Q: The target is the EKC/KEOPS complex subunit TPRKB-like isoform X1 from Malacalcyonacea, and the binder is a 65-residue minibinder.

Target sequence: MDVNHSLELYPDYSISVALFDSVSNKLQLKEMLIQGKLDAALVNATMVPDVFPVLLAANKAVHLSENGKTKTRSIYSELVFNLSPSNNISESLKTFGLNDKDACLLVVVINKVGESNKTSCIHSLVEGEKIPLERLSSLADEKRIKTVYKIPEIELTCGSLTDAVVLRMATKDAG

Starting design: MTEKEKADLKELRKLYKEYLAAFDAYLAFYKKHGGKDKKKLAELEGDIRKAIGNYKRKFREVLNQ

Here is the predicted structure of the unmutated complex.
């Protein structure tokens, strides 16, 4: 089941989150992103433990865009950057964005009230199988997530992986 | 939109703002003290964790409706 959710601080905006498996046209999608012809964030699904971090990354991206404070070229590259624990933009986009190795892809579309809804058109461009978003937890590479976010095992004895991820997303600007 | 849906969205917005406030307090303290008072930073980090938990639980409640 896809997620469709109004953003908390910017209720004129909503996000749509969908999960695709067996994606065969990643190079075409990458070229469209580079050309500015694909108005979506394409996220490496194996690096995302559930939808909640994506919600926070999207809220932050819209906030930064509305205030002229983004660090990357677009609201969608900003969303991908916001998922990362690193302040290195290139490394963050490589780790959390579209890559050649993984067949699974999260597609995040931001729609604004008063504009045509882009979600169906964007989904039609993805050559793959749309699968239930509930499958995300089973596709996540928990070992790689722990390594990239630098999450010690002791923290996971009293908290969830999602909580540890979100905390590191929130506090990266402090360091 | 139903009255329950309006109330849920209002609560989600409130919890998100509390999360932002906890984060802002941590950042402001960190910028002023450069990470020197680790006990206080740990307390502020705990506030962030609590706010994250409250917001996440409400979001999942709303999502499952």
């Amino acid at each position: 089941m896809d997620v469709n959710h109004s953003l908390e601080l910017y209720p004129d905006y909503s996000i749509s989150v969908a999960l695709f498996d067996s994606v065969s046209n990643k190079l075409q999608l990458k070229e469209m992103l580079i050309q500015g012809k694909l108005d979506a964030a394409l996220v490496n699904a194996t690096m995302v433990p559930d939808v909640f971090p994506v919600l926070l990354a999207a809220n932050k991206a819209v906030h930064l865009s509305e205030n002229g404070k983004t660090k990357t070229r677009s609201i969608y590259s900003e969303l991908v950057f916001n998922l990362s624990p690193s302040n290195n933009i290139s490394e963050s986009l490589k780790t959390f964005g579209l890559n050649d190795k993984d067949a699974c892809l999260l597609v995040v579309v931001i729609n604004k009230v008063g504009e045509s809804n882009k979600t169906s058109c964007i989904h039609s461009l993805v050559e793959g199988e749309k699968i239930p978003l509930e499958r995300l937890s089973s596709l996540a590479d928990e070992k790689r997530i722990k390594t990239v976010y630098k999450i010690p095992e002791i923290e996971l004895t009293c908290g969830s992986l999602t909580d540890a991820v979100v905390l590191r997303m929130a506090t990266k600007d402090a360091g | 939109m139903t009255e329950k849906e309006k109330a849920d969205l209002k609560e989600l917005r409130k919890l998100y703002k509390e999360y932002l406030a906890a984060f802002d307090a941590y950042l402001a303290f960190y910028k002023k003290h450069g990470g020197k008072d680790k006990k206080k930073l740990a307390e502020l980090e705990g506030d962030i964790r609590k706010a994250i938990g409250n917001y996440k639980r409400k979001f999942r409640e709303v999502l499952n409706q």

How does this design sit on the target?

A: Two binder helices lie against a largely helical surface. The first runs from the target's Glu8 and Leu9 loop to its Ala174. The second covers the target's hydrophobic Phe52, Leu55 and Leu167, with salt bridges to acidic residues nearby. All structures and binding effects here are inferred by computation, not measured. Each variant is compared with the template, the best design so far.

Q: Binder Arg49 lies against target Glu155 and forms a salt bridge with it. What does Arg49→Lys do?

A: The predicted effect is strongly negative, and no reliable bound arrangement emerges. Lysine keeps the charge, so arginine's longer reach or broader hydrogen-bonding group may be what matters.

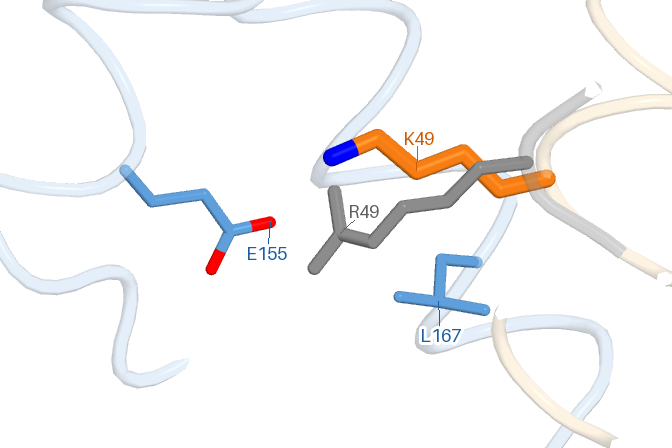
Arg49→Lys near target Glu155 and Leu167, with the old side chain gray, the new one orange and target residues blue. In every panel, a dashed line is a polar contact in that particular model; the text follows the consensus of the predictions, so the two can differ.

Q: What about Lys56→Phe? The lysine touches target Phe52 and pairs with Asp163.

A: It is heavily disfavored by the calculation, which cannot place the binder with confidence. A rigid, bulky ring may fit poorly where a flexible chain lay.

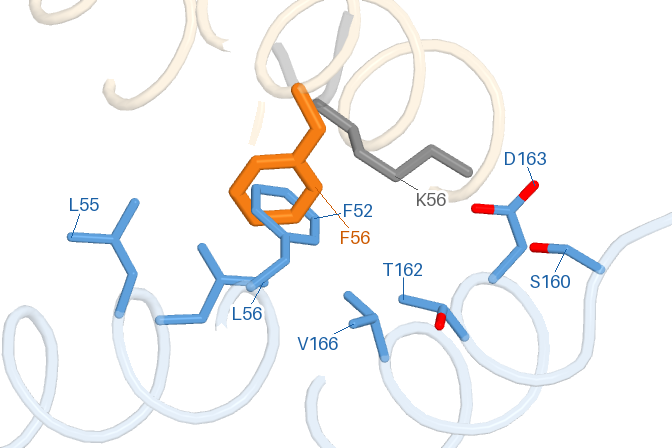
Lys56→Phe, laid onto the template's pose, with target residues including Phe52, Thr162 and Asp163.

Q: Binder Leu27 rests on target Ala174. How does Leu27→Lys fare?

A: This variant is expected to be a much weaker binder. Its placement is uncertain, but a long, positively charged side chain may be unwelcome beside that small nonpolar residue.

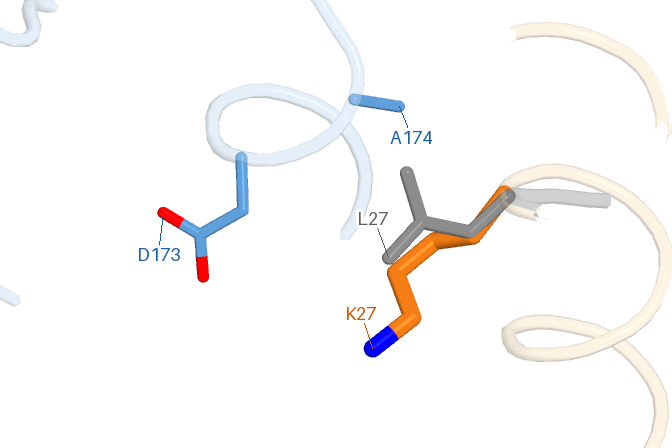
Leu27→Lys beside target Asp173 and Ala174.

Q: And Phe59→Asn, where the ring meets target His5, Val51, Phe52 and Leu55?

A: It is predicted to impair binding severely, leaving no trustworthy model of the complex. A small polar amide probably cannot cover this mostly hydrophobic patch as the ring does.

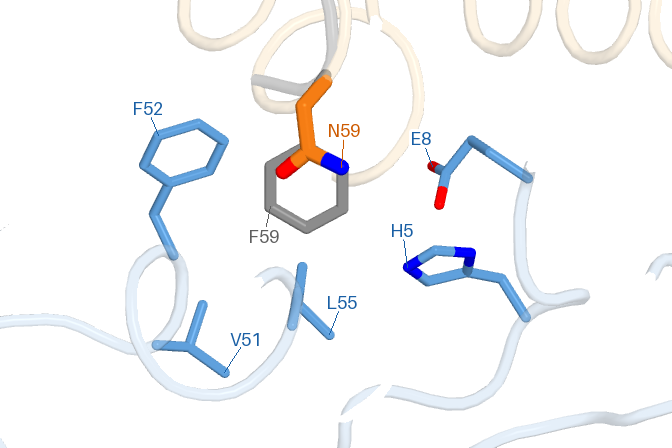
Phe59→Asn among target His5, Val51, Phe52 and Leu55.

Q: Binder Ile52 sits against target Val166 and Leu167. What follows from Ile52→Ala?

A: The predicted effect is large and positive, and this variant becomes the template. Alanine only grazes target Phe52 and Val166, while binder Leu27 gains contact with target Asp173. Isoleucine may crowd this spot, so that trimming it lets the helices settle against the target.

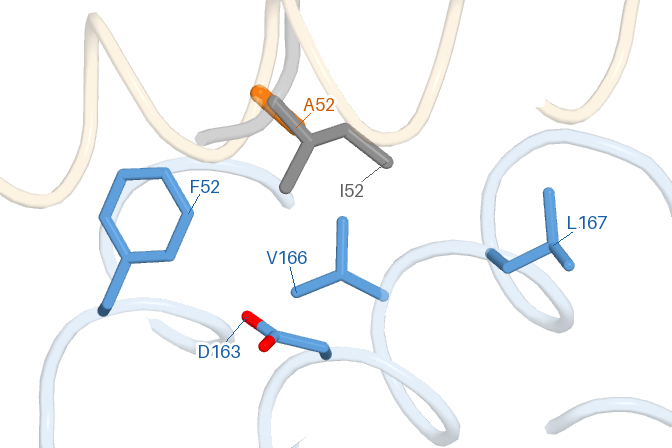
Ile52→Ala facing target Phe52, Asp163, Val166 and Leu167.

Q: With binder Leu27 now touching target Asp173 and Ala174, what does Leu27→Ser do?

A: It is predicted to improve binding and is carried forward. Serine makes no lasting contact with the target, so contacts alone do not explain the gain. A small residue may suit this edge better than leucine or lysine.

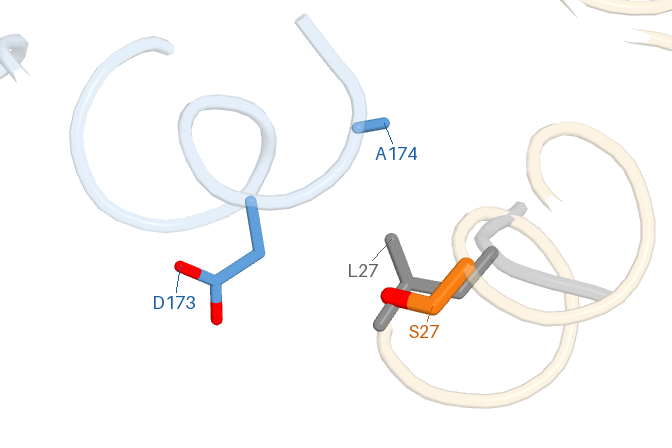
Leu27→Ser near target Asp173 and Ala174.

Q: Binder Tyr55 hydrogen-bonds to target Glu8 and lies against it, Phe52, Leu55 and Leu56. Binder Arg60 forms a salt bridge with target Asp50. What about Tyr55→Ile + Arg60→Thr?

A: The pair is far inferior by the score, with no dependable binding geometry. Losing tyrosine's broad packing and hydrogen bond is a plausible cause, but the two changes cannot be judged separately.

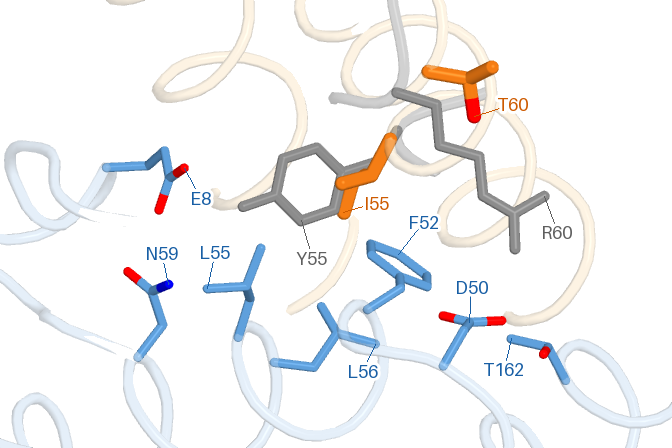
Tyr55→Ile + Arg60→Thr with target Glu8, Asp50, Phe52, Leu55 and Leu56.

Q: How about Phe23→Ile + Arg60→His? The phenylalanine touches target Ala170, and the arginine has that bridge to Asp50.

A: This pair is favored by the calculation, and both changes join the template. Ile23 still touches target Ala170 and His60 hydrogen-bonds to Asp50, though binder Ile48 loses contact with Ala170. More compact side chains may serve the same partners more comfortably, but neither change can take the credit alone.

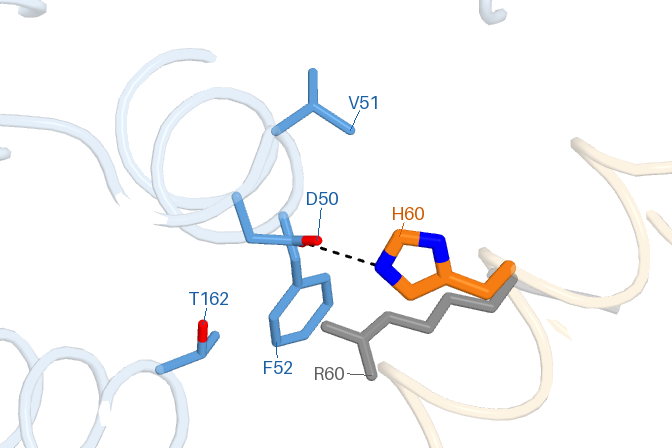
Arg60→His near target Asp50, Val51, Phe52 and Thr162.

Q: Binder Tyr19 leans on target Leu56. What happens with Tyr19→Lys?

A: The predicted effect is negative, so tyrosine stays. Lysine still reaches Leu56, but putting a charge beside a hydrophobic surface probably carries a cost.

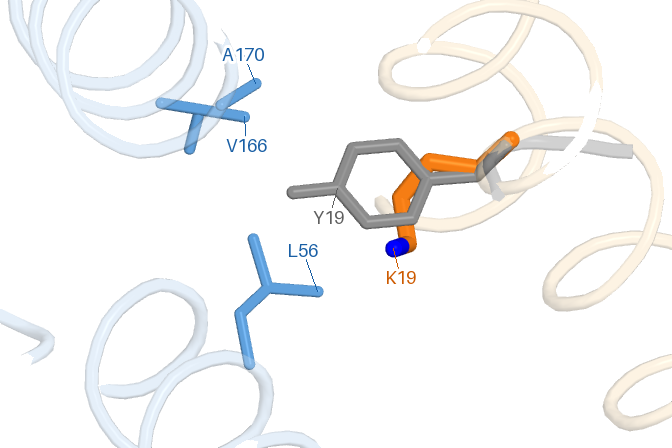
Tyr19→Lys beside target Leu56, Val166 and Ala170.

Q: And Glu45→Asp, where the glutamate lies along target Leu167?

A: The predicted effect is neutral, and the template stands. The shorter aspartate just brushes target Leu167 and Thr171, suggesting that close packing here contributes little.

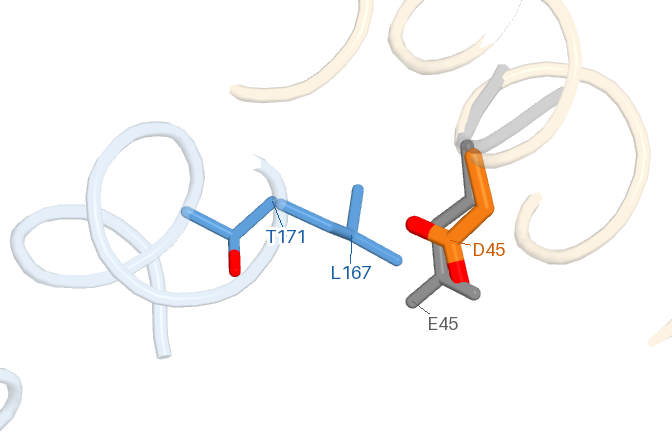
Glu45→Asp near target Leu167 and Thr171.

Q: Binder Tyr16 contacts target Glu8, Leu9 and Asn59. How does Tyr16→Met compare?

A: It is expected to be a far weaker binder. Methionine keeps Leu9 and Asn59 but loses Glu8. Binder Arg13 gains contact with target Glu8 and Leu9, and binder Leu20 with Leu9, while binder Tyr30, Tyr55 and Phe59 lose target Gly175, Leu55 and Val51, respectively. The binder may shift toward the loop at the expense of its central packing.

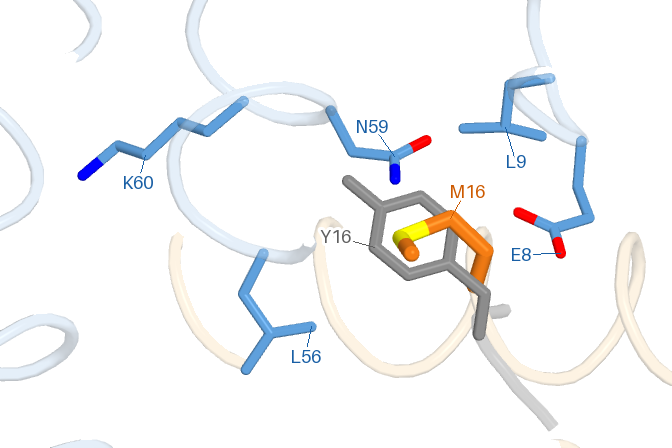
Tyr16→Met among target Glu8, Leu9, Leu56 and Asn59.

Q: Binder Lys10 has no persistent contact with the target. What does Lys10→Ala do?

A: It is level with the template by the score and is not kept. Alanine also stays clear of the target, as fits a position outside the interface.

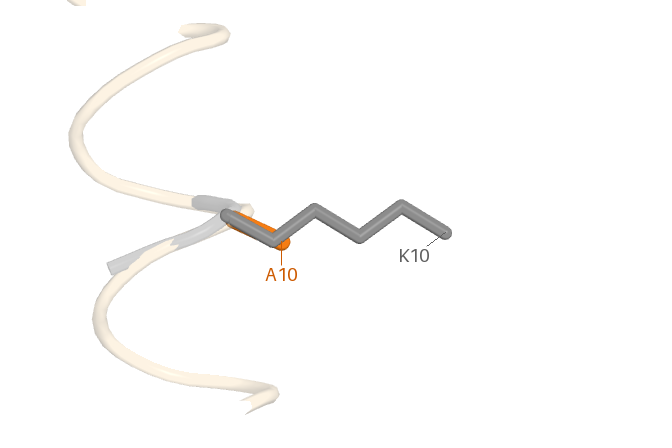
Lys10→Ala, with no target residue close enough to draw.

Q: What of Tyr30→Leu? The tyrosine covers target Ala174 and Gly175.

A: Predicted binding is about the same, so tyrosine remains. Leucine touches only Ala174, and binder Tyr19 picks up target Ala170. The aromatic ring seems dispensable here.

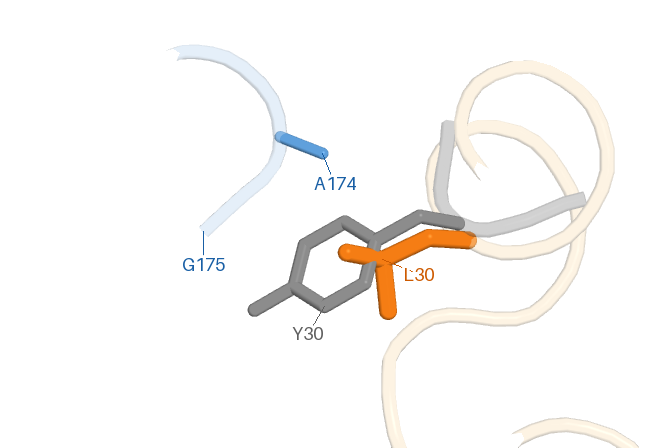
Tyr30→Leu beside target Ala174 and Gly175.

Q: Binder Lys56 still meets target Phe52 and bridges to Asp163. What about Lys56→Met?

A: The calculation has no clear preference, and lysine stays. Methionine lies against target Phe52 and Thr162 without the salt bridge. The charge therefore looks replaceable, and phenylalanine's trouble may lie in its shape, although that change is made on a different template.

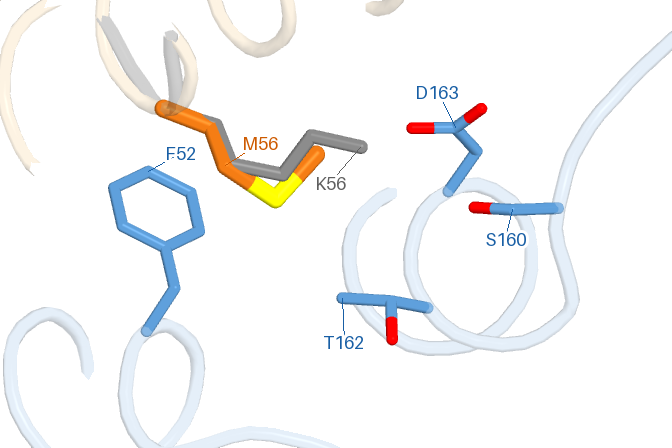
Lys56→Met near target Phe52, Ser160, Thr162 and Asp163.

Q: Binder Leu63 touches target Val3. How does Leu63→Asn do?

A: It is expected to bind about equally well and is not adopted. Asparagine keeps Val3 and hydrogen-bonds to target His5, while binder Phe59 also reaches Val3. The new bond may merely repay the cost of taking polar groups out of water.

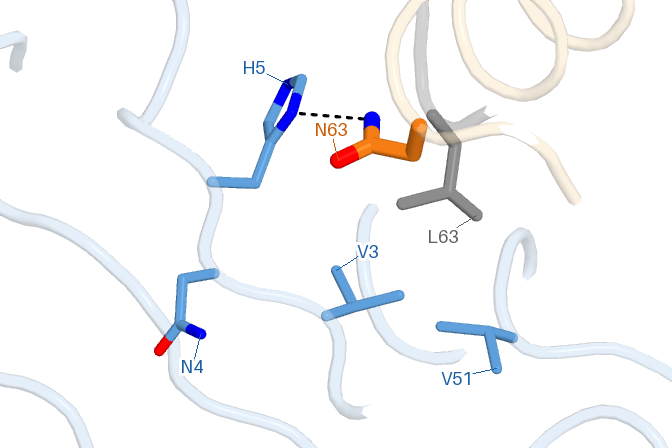
Leu63→Asn with target Val3, Asn4, His5 and Val51.

Q: What does Tyr16→Asn do, given the tyrosine's contacts with target Glu8, Leu9 and Asn59?

A: The predicted effect is negligible, leaving the template as it is. Asparagine touches Glu8 and Leu9, and binder Leu20 replaces binder Lys17 against target Leu9. A large ring is apparently unnecessary, so losing it is unlikely to be methionine's whole problem.

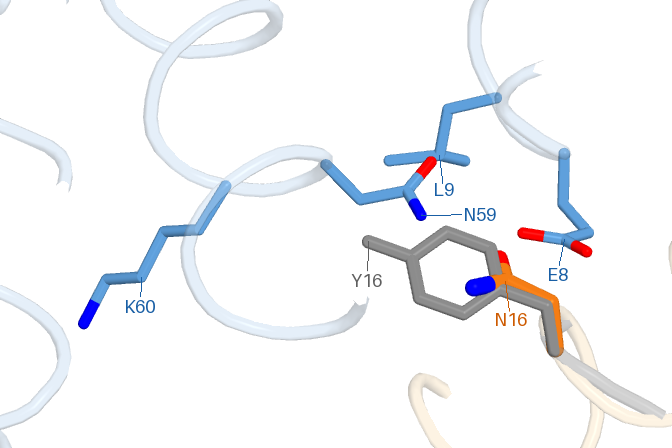
Tyr16→Asn near target Glu8, Leu9, Asn59 and Lys60.

Q: Binder Tyr19 rests on target Leu56, and binder Ser27 now skims target Ala174. What about Tyr19→Met + Ser27→Ala?

A: Together they roughly tie with the template by the score, and neither is kept. Methionine holds the Leu56 contact, and alanine skims Ala174. This fits a preference for uncharged packing at position 19 and small size at 27, though opposing effects could cancel.

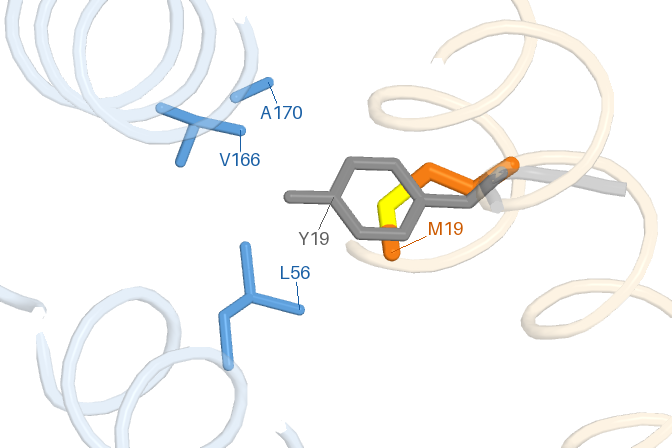
Tyr19→Met beside target Leu56, Val166 and Ala170.

Q: And Tyr16→His, at the site facing target Glu8, Leu9 and Asn59?

A: It is predicted to leave binding essentially unchanged, so tyrosine stays. Histidine retains those contacts, and the binder's own Leu9 gains contact with target Glu8. Tyrosine, asparagine and histidine all carry polar groups and touch Glu8, which may be what sets them apart from methionine.

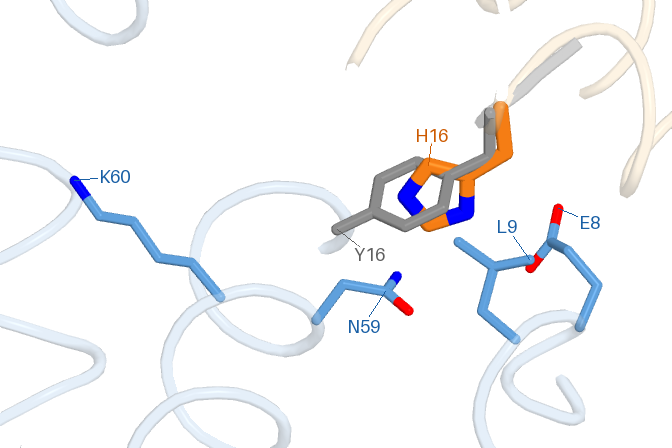
Tyr16→His among target Glu8, Leu9, Asn59 and Lys60.

Q: How does Leu63→His fare, replacing the leucine against target Val3?

A: It is neither favored nor disfavored by the calculation, and leucine remains. Histidine lies against target His5 and hydrogen-bonds to it, while binder Phe59 takes up Val3. This end of the helix seems to accept either polar or nonpolar contacts.

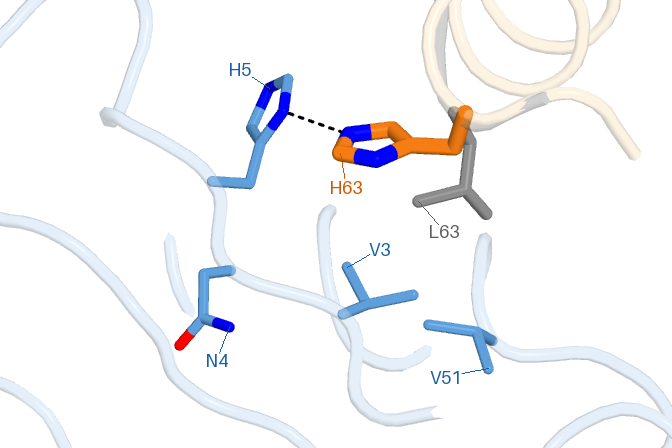
Leu63→His with target Val3, Asn4, His5 and Val51.

Q: Which design is best overall?

A: It carries Phe23→Ile + Leu27→Ser + Ile52→Ala + Arg60→His. It is expected to be a much stronger binder than the starting design, and its interface is predicted with confidence.

Final design: MTEKEKADLKELRKLYKEYLAAIDAYSAFYKKHGGKDKKKLAELEGDIRKAAGNYKRKFHEVLNQ

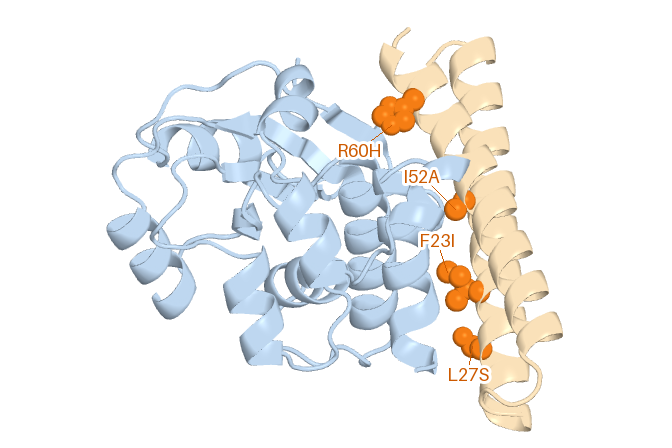
The whole final complex, with the target pale blue, the binder pale orange and side chains that differ from the start as orange spheres.

Q: What does this target want from a binder?

A: The predictions favor aromatic packing by binder Phe59 and probably Tyr55 over the target's patch around Phe52 and Leu55, with a small alanine at binder position 52. They favor arginine over lysine at 49, opposite target Glu155, at least in the starting design, and a small residue at 27. Binder Ile23 and His60 are favored as a pair, facing target Ala170 and Asp50.

Binder position 16 accepts tyrosine, histidine or asparagine against the target's loop, 19 appears to suit an uncharged side chain that covers target Leu56, and 56 takes a flexible lysine or methionine. Positions 10, 30, 45 and 63 tolerate the changes tried, and an added hydrogen bond at 63 brings no predicted gain.

The predictions argue against methionine at 16, lysine at 19 or 27, isoleucine's bulk at 52, phenylalanine at 56, asparagine at 59, and isoleucine at 55 combined with threonine at 60.